User: An arginine flanked by two glutamates ends a helix in this target, a flavodoxin domain-containing protein from Spirochaetaceae. How does the nanobody meet it?

Target: MRVAVVFFAGAKRNKVRDLAQGVADSLERQGHAVTLIDGDQSRNTKLTVYDYLVLGTSVTSPFRGRIDSRIGEFLSQAGNLLGKKSFAFVVNAPFGAQRGLSRLMDFMEREGLFLRFSEILRSREEADQVVRRLKIDR

Starting nanobody: QVQLQESGGGLVQAGGSLRLSCAASGSLSSYRRLTWYRQAPGKQREWVATMISSGKKYYASSVEGRFTLSRDNAKNTVYLQMNSLKPEDTAVYYCNLGRHFLEYWGQGTQVTVSS

A model of the two together, with the target as the first chain:
């Protein structure tokens, strides 16, 4: 499958990028054609050509679990996404990671994405284990 | 747990109209997708129409132009207006409300379109 892994790392969150790369690498080892996309540096990117979308971010407010609201705008400009299979992840955080994941999933569903999986990821090793179990081509 | 109650099904002649209702026991604003499915005897369940939380509405090609989704948030009710009905629209119609990995189904309402 053609897979887009889109991450929203912000200026100082190299961990999001690292985990997104780990997810992308694991999917490539399964034989998928993967494109890694920096959502903060990509404007008007169309995602309609991909068979599957992975979106990843971190919380911007650890207490309240807020995430970058520009994710919603990015998705709204990405074409007709209705029913496209997707996987959401958030980098683990002491507080708010689950709330942040919930907010990310709300943005994705606002644009009609079909959520297949969601995870809070702590490391590239965990990302690889999770991605190998998910079998996204089913 | 939300409860869903479909109504408005029945017998109608081809070319006629029906409006299906799906009343939810909780707020519709809690959901991110509102979907109608239908299932004819001996066939797989078929997607009919979906409203997503952005407000956009999508229809199966077999019903586009004839069916219209709407909602009434004050009544926590989703509607499916079905016009220009054909015998092939005969099915049990199911309401589905979902958010993330949770979804709720109604019991279904029978629509029968005679030729």

Reply: Its CDR2 loop lies against that helix end, CDR1 faces the helix's acidic side, and CDR3 reaches a neighbouring strand. All structures and binding outcomes here are computed, not measured. Numbering runs sequentially along each chain, without an antibody scheme.

User: The first step is Y58G+F101Y. Binder Tyr58 rests on target Asn80 and Leu82, and Phe101 covers target Met105 and Leu115 through Ser118. What happens?

Reply: The pair is predicted to weaken binding greatly. No reliable bound arrangement emerges, so contacts cannot show which replacement is responsible.

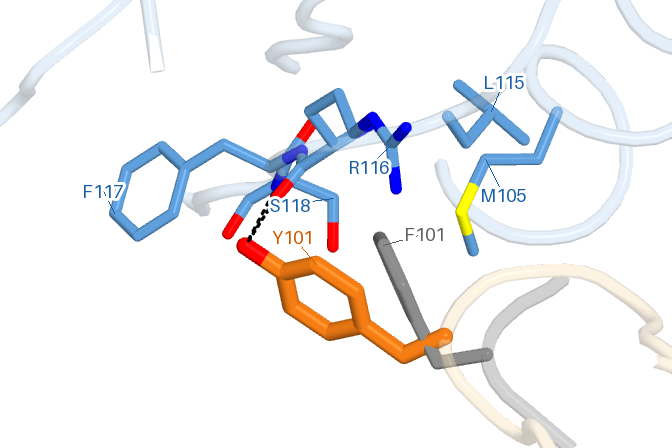
F101Y is shown by target Met105 and Leu115 through Ser118, with the old side chain gray, the new orange and target residues blue. The close-ups each come from a single predicted structure, whose polar contacts are dashed; the text follows the consensus of the predictions, so the two can differ.

User: And S54Q? Binder Ser54 touches target Arg110 and hydrogen-bonds to its backbone.

Reply: The modelled interaction gets weaker. Glutamine still touches Arg110, but the hydrogen bonds go, including one from binder Ser53. Serine probably fits this helix end more closely.

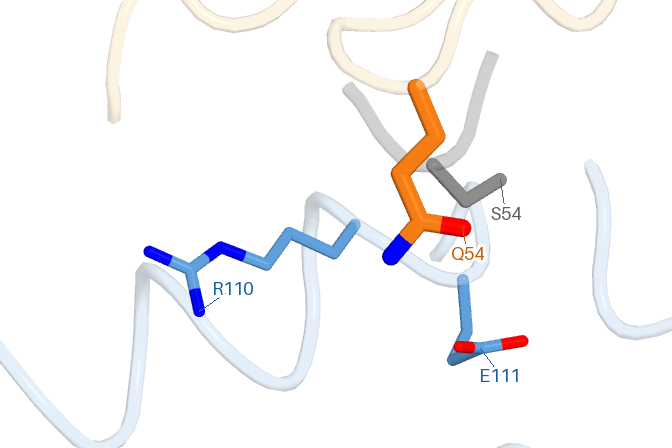
S54Q appears beside target Arg110 and Glu111.

User: What about S53L, where binder Ser53 bonds through its backbone to target Arg110?

Reply: It is predicted to weaken binding. Leucine lies against Arg110 while binder Ser54 loses its hydrogen bonds, suggesting that bulk displaces the loop.

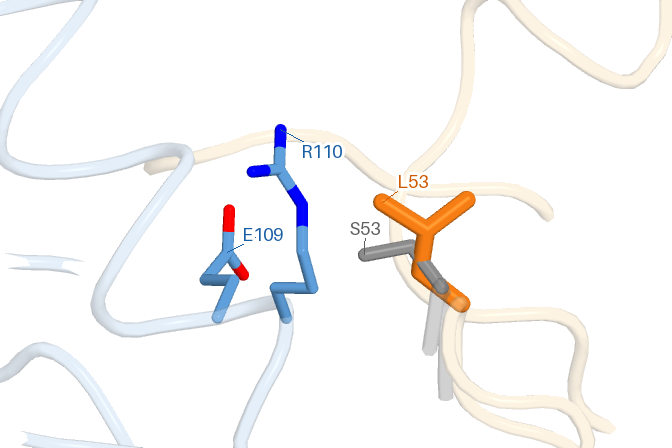
S53L sits near target Glu109 and Arg110.

User: I52V shortens a side chain touching target Glu111 and Gly112. What follows?

Reply: This is predicted to strengthen binding, and it enters the working design. Valine contacts target Arg110, although binder Ser53 loses its backbone bond. The smaller residue may let the loop settle differently.

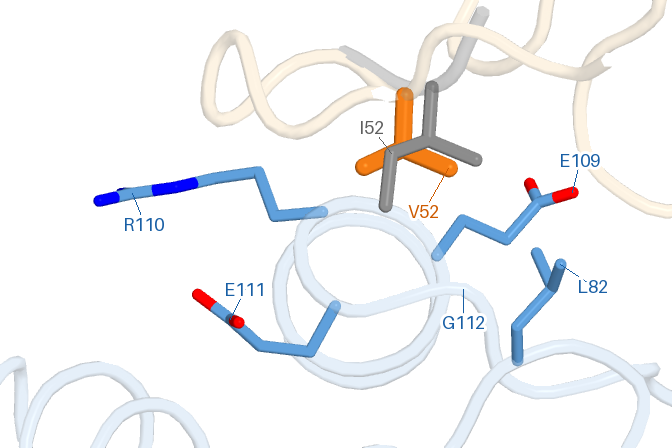
I52V is drawn with target Arg110, Glu111 and Gly112.

User: How does F101L fare, replacing the ring over target Met105 and Leu115 through Ser118?

Reply: The modelled interaction weakens. Leucine misses Met105 and Ser118, and binder Arg99 loses its salt bridge to target Asp106. Leucine probably covers too little of this largely nonpolar patch.

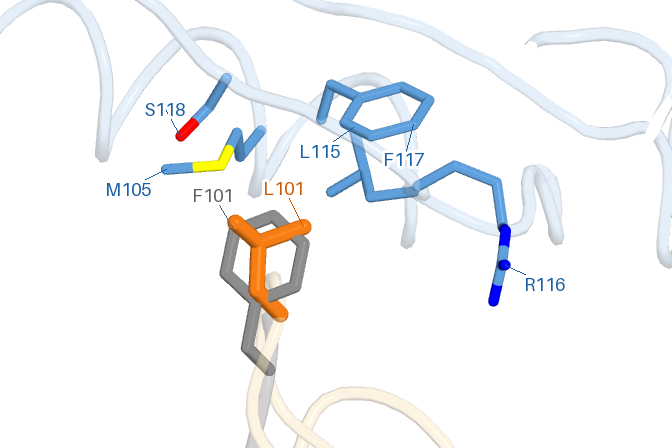
F101L faces target Met105 and Leu115 through Ser118.

User: And F101Q, on that same patch?

Reply: Predicted binding weakens sharply. Glutamine makes only a hydrogen bond to target Ser118, which apparently cannot repay the lost packing.

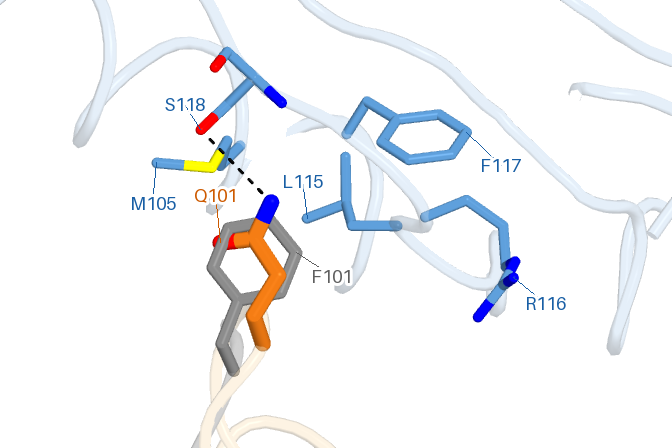
F101Q appears with target Met105, Phe117 and Ser118.

User: F101W+L102R changes that ring along with binder Leu102, which has no lasting target contact. What results?

Reply: The modelled interaction gets stronger, and both replacements are carried forward. Tryptophan covers target Met105 and Leu115 through Phe117, while binder Arg102 finds no regular partner. The broad ring is a plausible cause, but its effect is not isolated.

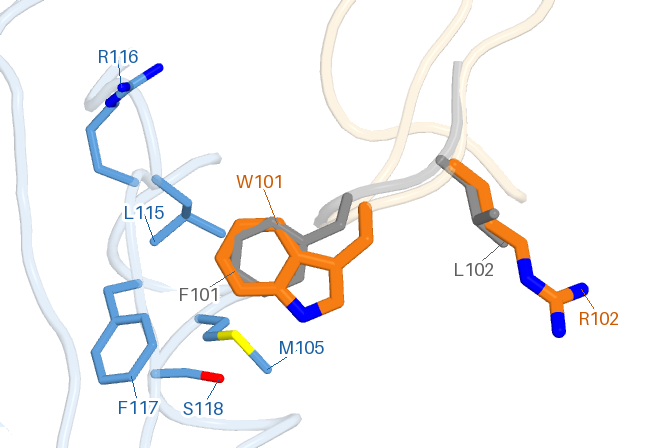
F101W+L102R is shown near target Met105 and Leu115 through Ser118.

User: What of S53G, now that binder Ser53 only grazes target Glu109 and Arg110?

Reply: It is predicted to weaken binding greatly. Glycine grazes the same residues, so the contacts do not explain this.

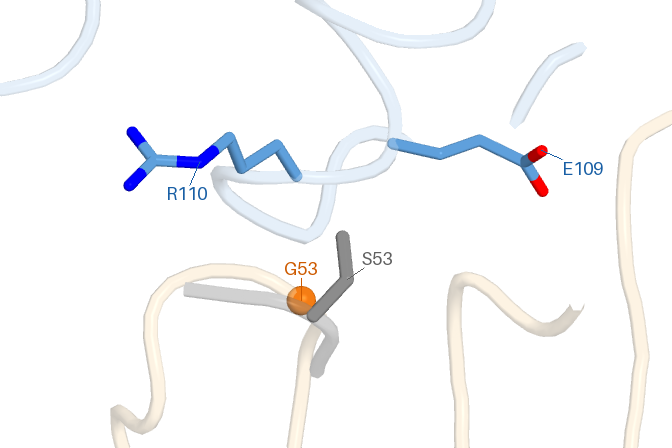
S53G lies beside target Glu109 and Arg110.

User: R32W+S53A alters that serine and binder Arg32, which touches target Glu109 and forms a salt bridge with Asp106. How does it do?

Reply: The modelled interaction gets much weaker. Alanine contacts target Arg110 and adds a backbone bond, but tryptophan makes no stable contact. Losing the helix contacts at position 32 may contribute.

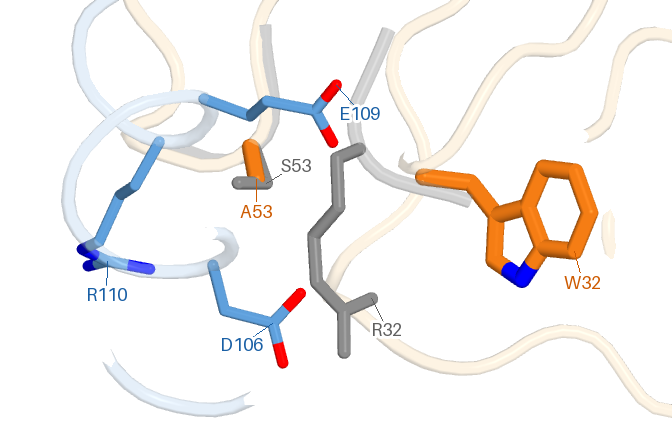
R32W+S53A is drawn with target Asp106, Glu109 and Arg110.

User: And S53D+S54A+R99K? Both binder serines adjoin target Arg110, while Arg99 bonds to target Ser102 and Asp106.

Reply: Together they are predicted to weaken binding substantially. Aspartate gains a salt bridge to Arg110, but alanine and lysine hardly reach the target. The lost bonds probably outweigh the new charge pair.

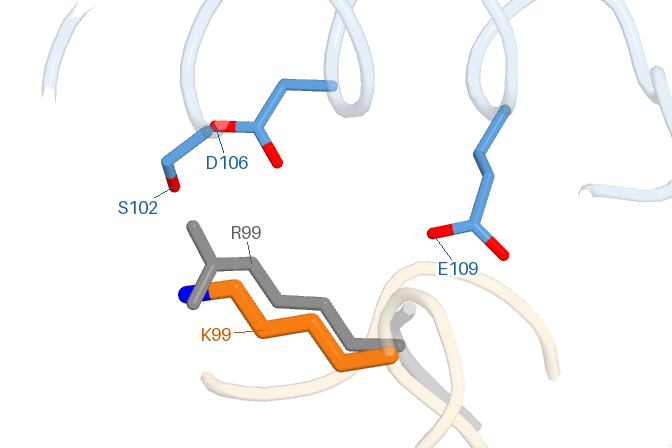
R99K appears near target Ser102, Asp106 and Glu109.

User: S53E+R99T+H100F revisits two of those positions and adds binder His100, which touches target Met105 and hydrogen-bonds to Ser102, Asp106 and Glu109. What happens?

Reply: Computed binding becomes far weaker, and the nanobody has no dependable placement. Removing CDR3's polar side-chain bonds could explain it, though the three effects cannot be separated.

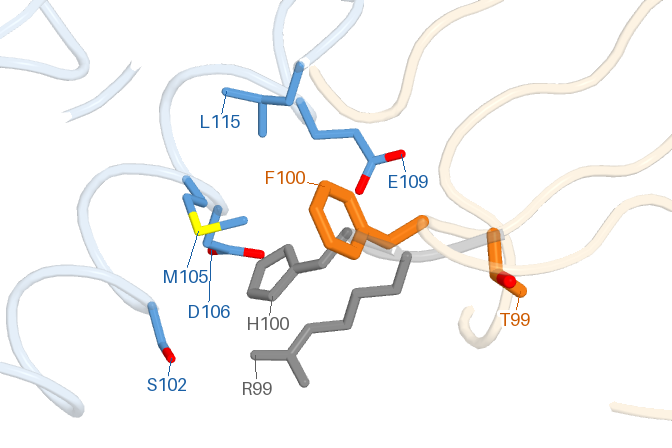
R99T+H100F is shown with target Ser102, Met105, Asp106 and Glu109.

User: What about R33K+Y58E? Binder Arg33 forms a salt bridge with target Glu109, and Tyr58 lies over target Asn80 and Leu82.

Reply: The modelled interaction weakens greatly. Lysine loses the bridge despite keeping the charge. Glutamate still touches Leu82, but binder Trp47 and Thr50 no longer do. Arginine's reach and tyrosine's ring may both matter.

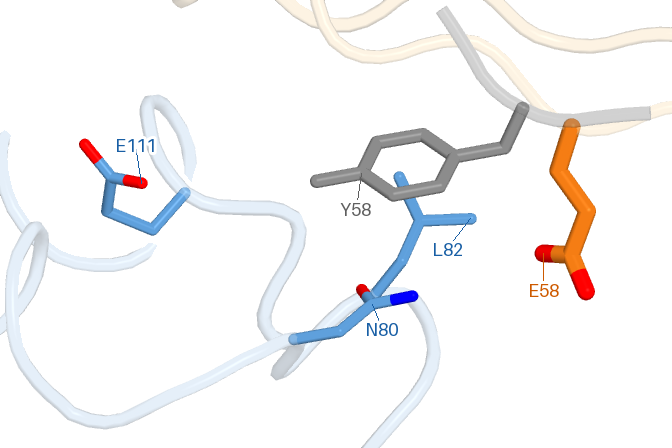
Y58E sits by target Asn80, Leu82 and Glu111.

User: And R32Q+S53G+E103D? Binder Arg32 contacts target Asp106 and Glu109, Ser53 skims the helix end, and binder Glu103 has no consistent partner.

Reply: This step is predicted to strengthen binding, and all three join the working design. Glutamine gives up the Asp106 salt bridge and rests on target Glu109 and Arg110, while the other two gain no contacts. S53G alone was unfavorable, so its effect seems to depend on the accompanying replacements.

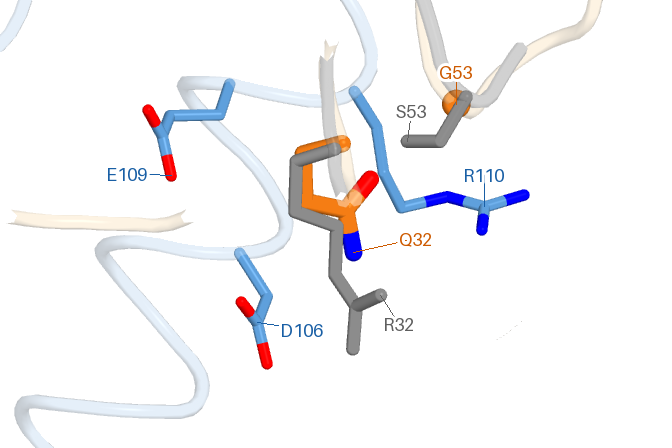
R32Q+S53G appears beside target Asp106, Glu109 and Arg110.

User: R33I replaces the arginine paired with target Glu109. What is the effect?

Reply: The modelled interaction gets much weaker. Isoleucine only brushes Glu109, and binder Trp47 leaves target Leu82. This single replacement suggests that the salt bridge is important.

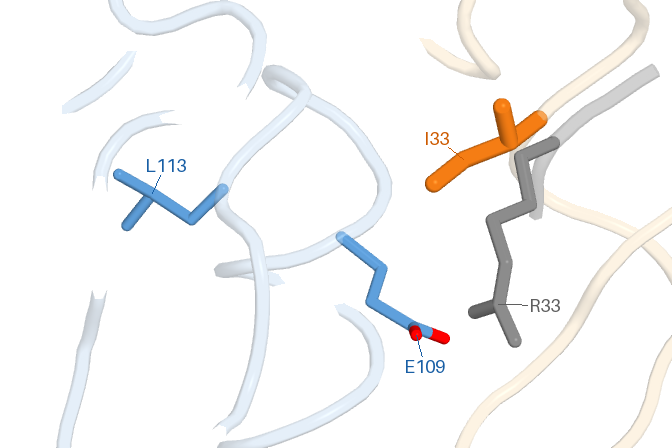
R33I is drawn with target Glu109 and Leu113.

User: How about W101L, where tryptophan spans target Met105 and Leu115 through Phe117?

Reply: It is predicted to weaken binding sharply. Leucine retains only Leu115 and Arg116, again suggesting that the patch needs a broad ring.

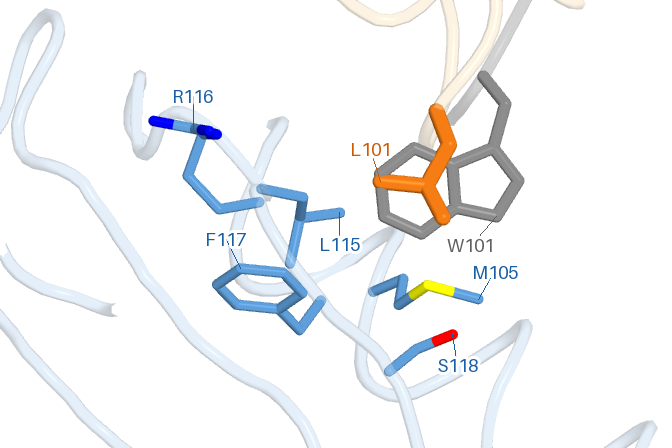
W101L faces target Met105 and Leu115 through Ser118.

User: Q32R+G53L+W101F changes that tryptophan and two binder residues beside target Glu109 and Arg110. What follows?

Reply: Predicted binding weakens greatly. Arginine and phenylalanine recover their original contacts, and leucine meets Arg110, but binder Ser54 and Lys56 each lose a bond to the target backbone. As with S53L, bulk may shift CDR2.

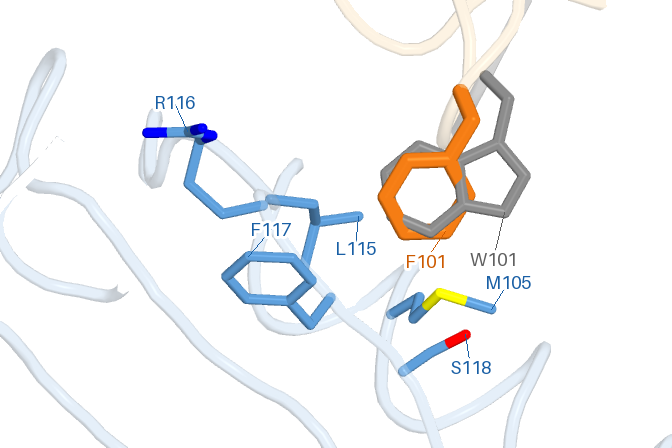
W101F appears with target Met105, Phe117 and Ser118.

User: And R33W+S54H+W101L? The old residues engage target Glu109, Arg110 and the Met105 patch, respectively.

Reply: The modelled interaction becomes far weaker. Tryptophan hydrogen-bonds to Glu109 without pairing charges, histidine touches Arg110 without the backbone bonds, and leucine misses Met105. Each loss may contribute.

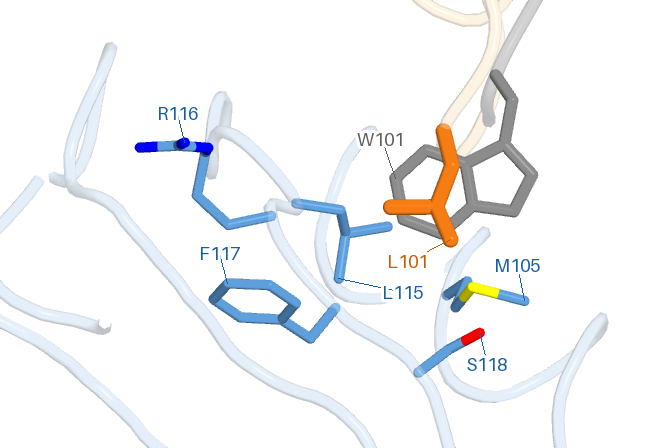
W101L lies near target Met105, Leu115 and Phe117.

User: What does Q32E+R33N+Y58L do? Binder Gln32 touches target Glu109 and Arg110, Arg33 pairs with that glutamate, and Tyr58 covers target Asn80 and Leu82.

Reply: It is predicted to weaken binding greatly, leaving no trustworthy arrangement to inspect. A more negative CDR1 may suit the acidic helix face poorly.

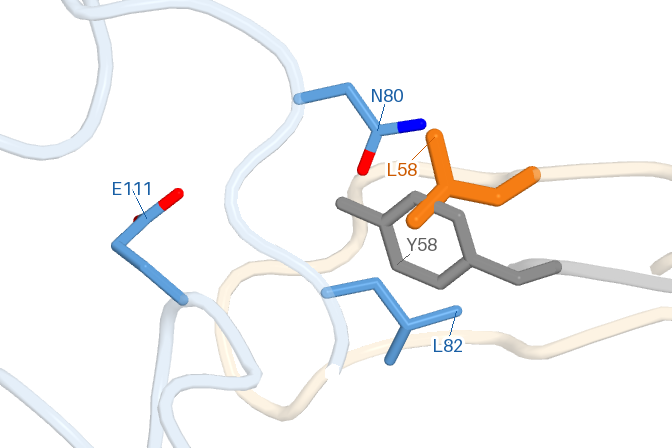
Y58L is shown beside target Asn80, Leu82 and Glu111.

User: Which design comes out best, and what does this target want?

Reply: The best carries R32Q+I52V+S53G+F101W+L102R+E103D. It is predicted to bind far more strongly than the start, with a confidently modelled interface.

Final nanobody: QVQLQESGGGLVQAGGSLRLSCAASGSLSSYQRLTWYRQAPGKQREWVATMVGSGKKYYASSVEGRFTLSRDNAKNTVYLQMNSLKPEDTAVYYCNLGRHWRDYWGQGTQVTVSS

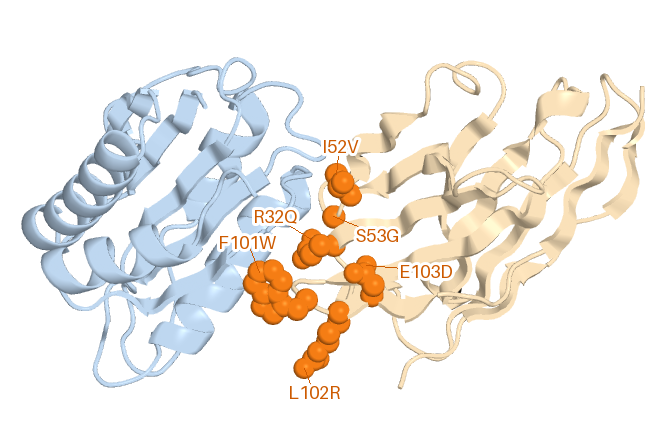
The final complex shows the target in pale blue and the binder in pale orange, with changed side chains as orange spheres.

The predictions favor a broad aromatic at binder position 101, covering target Met105 and Leu115 through Phe117. Along the helix, they favor binder Arg33 paired with target Glu109, and a small Ser54 bonded to the backbone of target Arg110, with valine nearby at binder position 52.

They also support keeping binder Arg99 and His100 against target Asp106, and binder Tyr58 over target Leu82, although these were changed only in combinations. Glutamine at binder position 32 and glycine at 53 are supported only together with E103D.

In the binder, the predictions argue against leucine or glutamine at 101, bulky residues at 53 or 54, and removing Arg33. A new contact is a poor trade when it costs the bonds already holding the loops against the helix.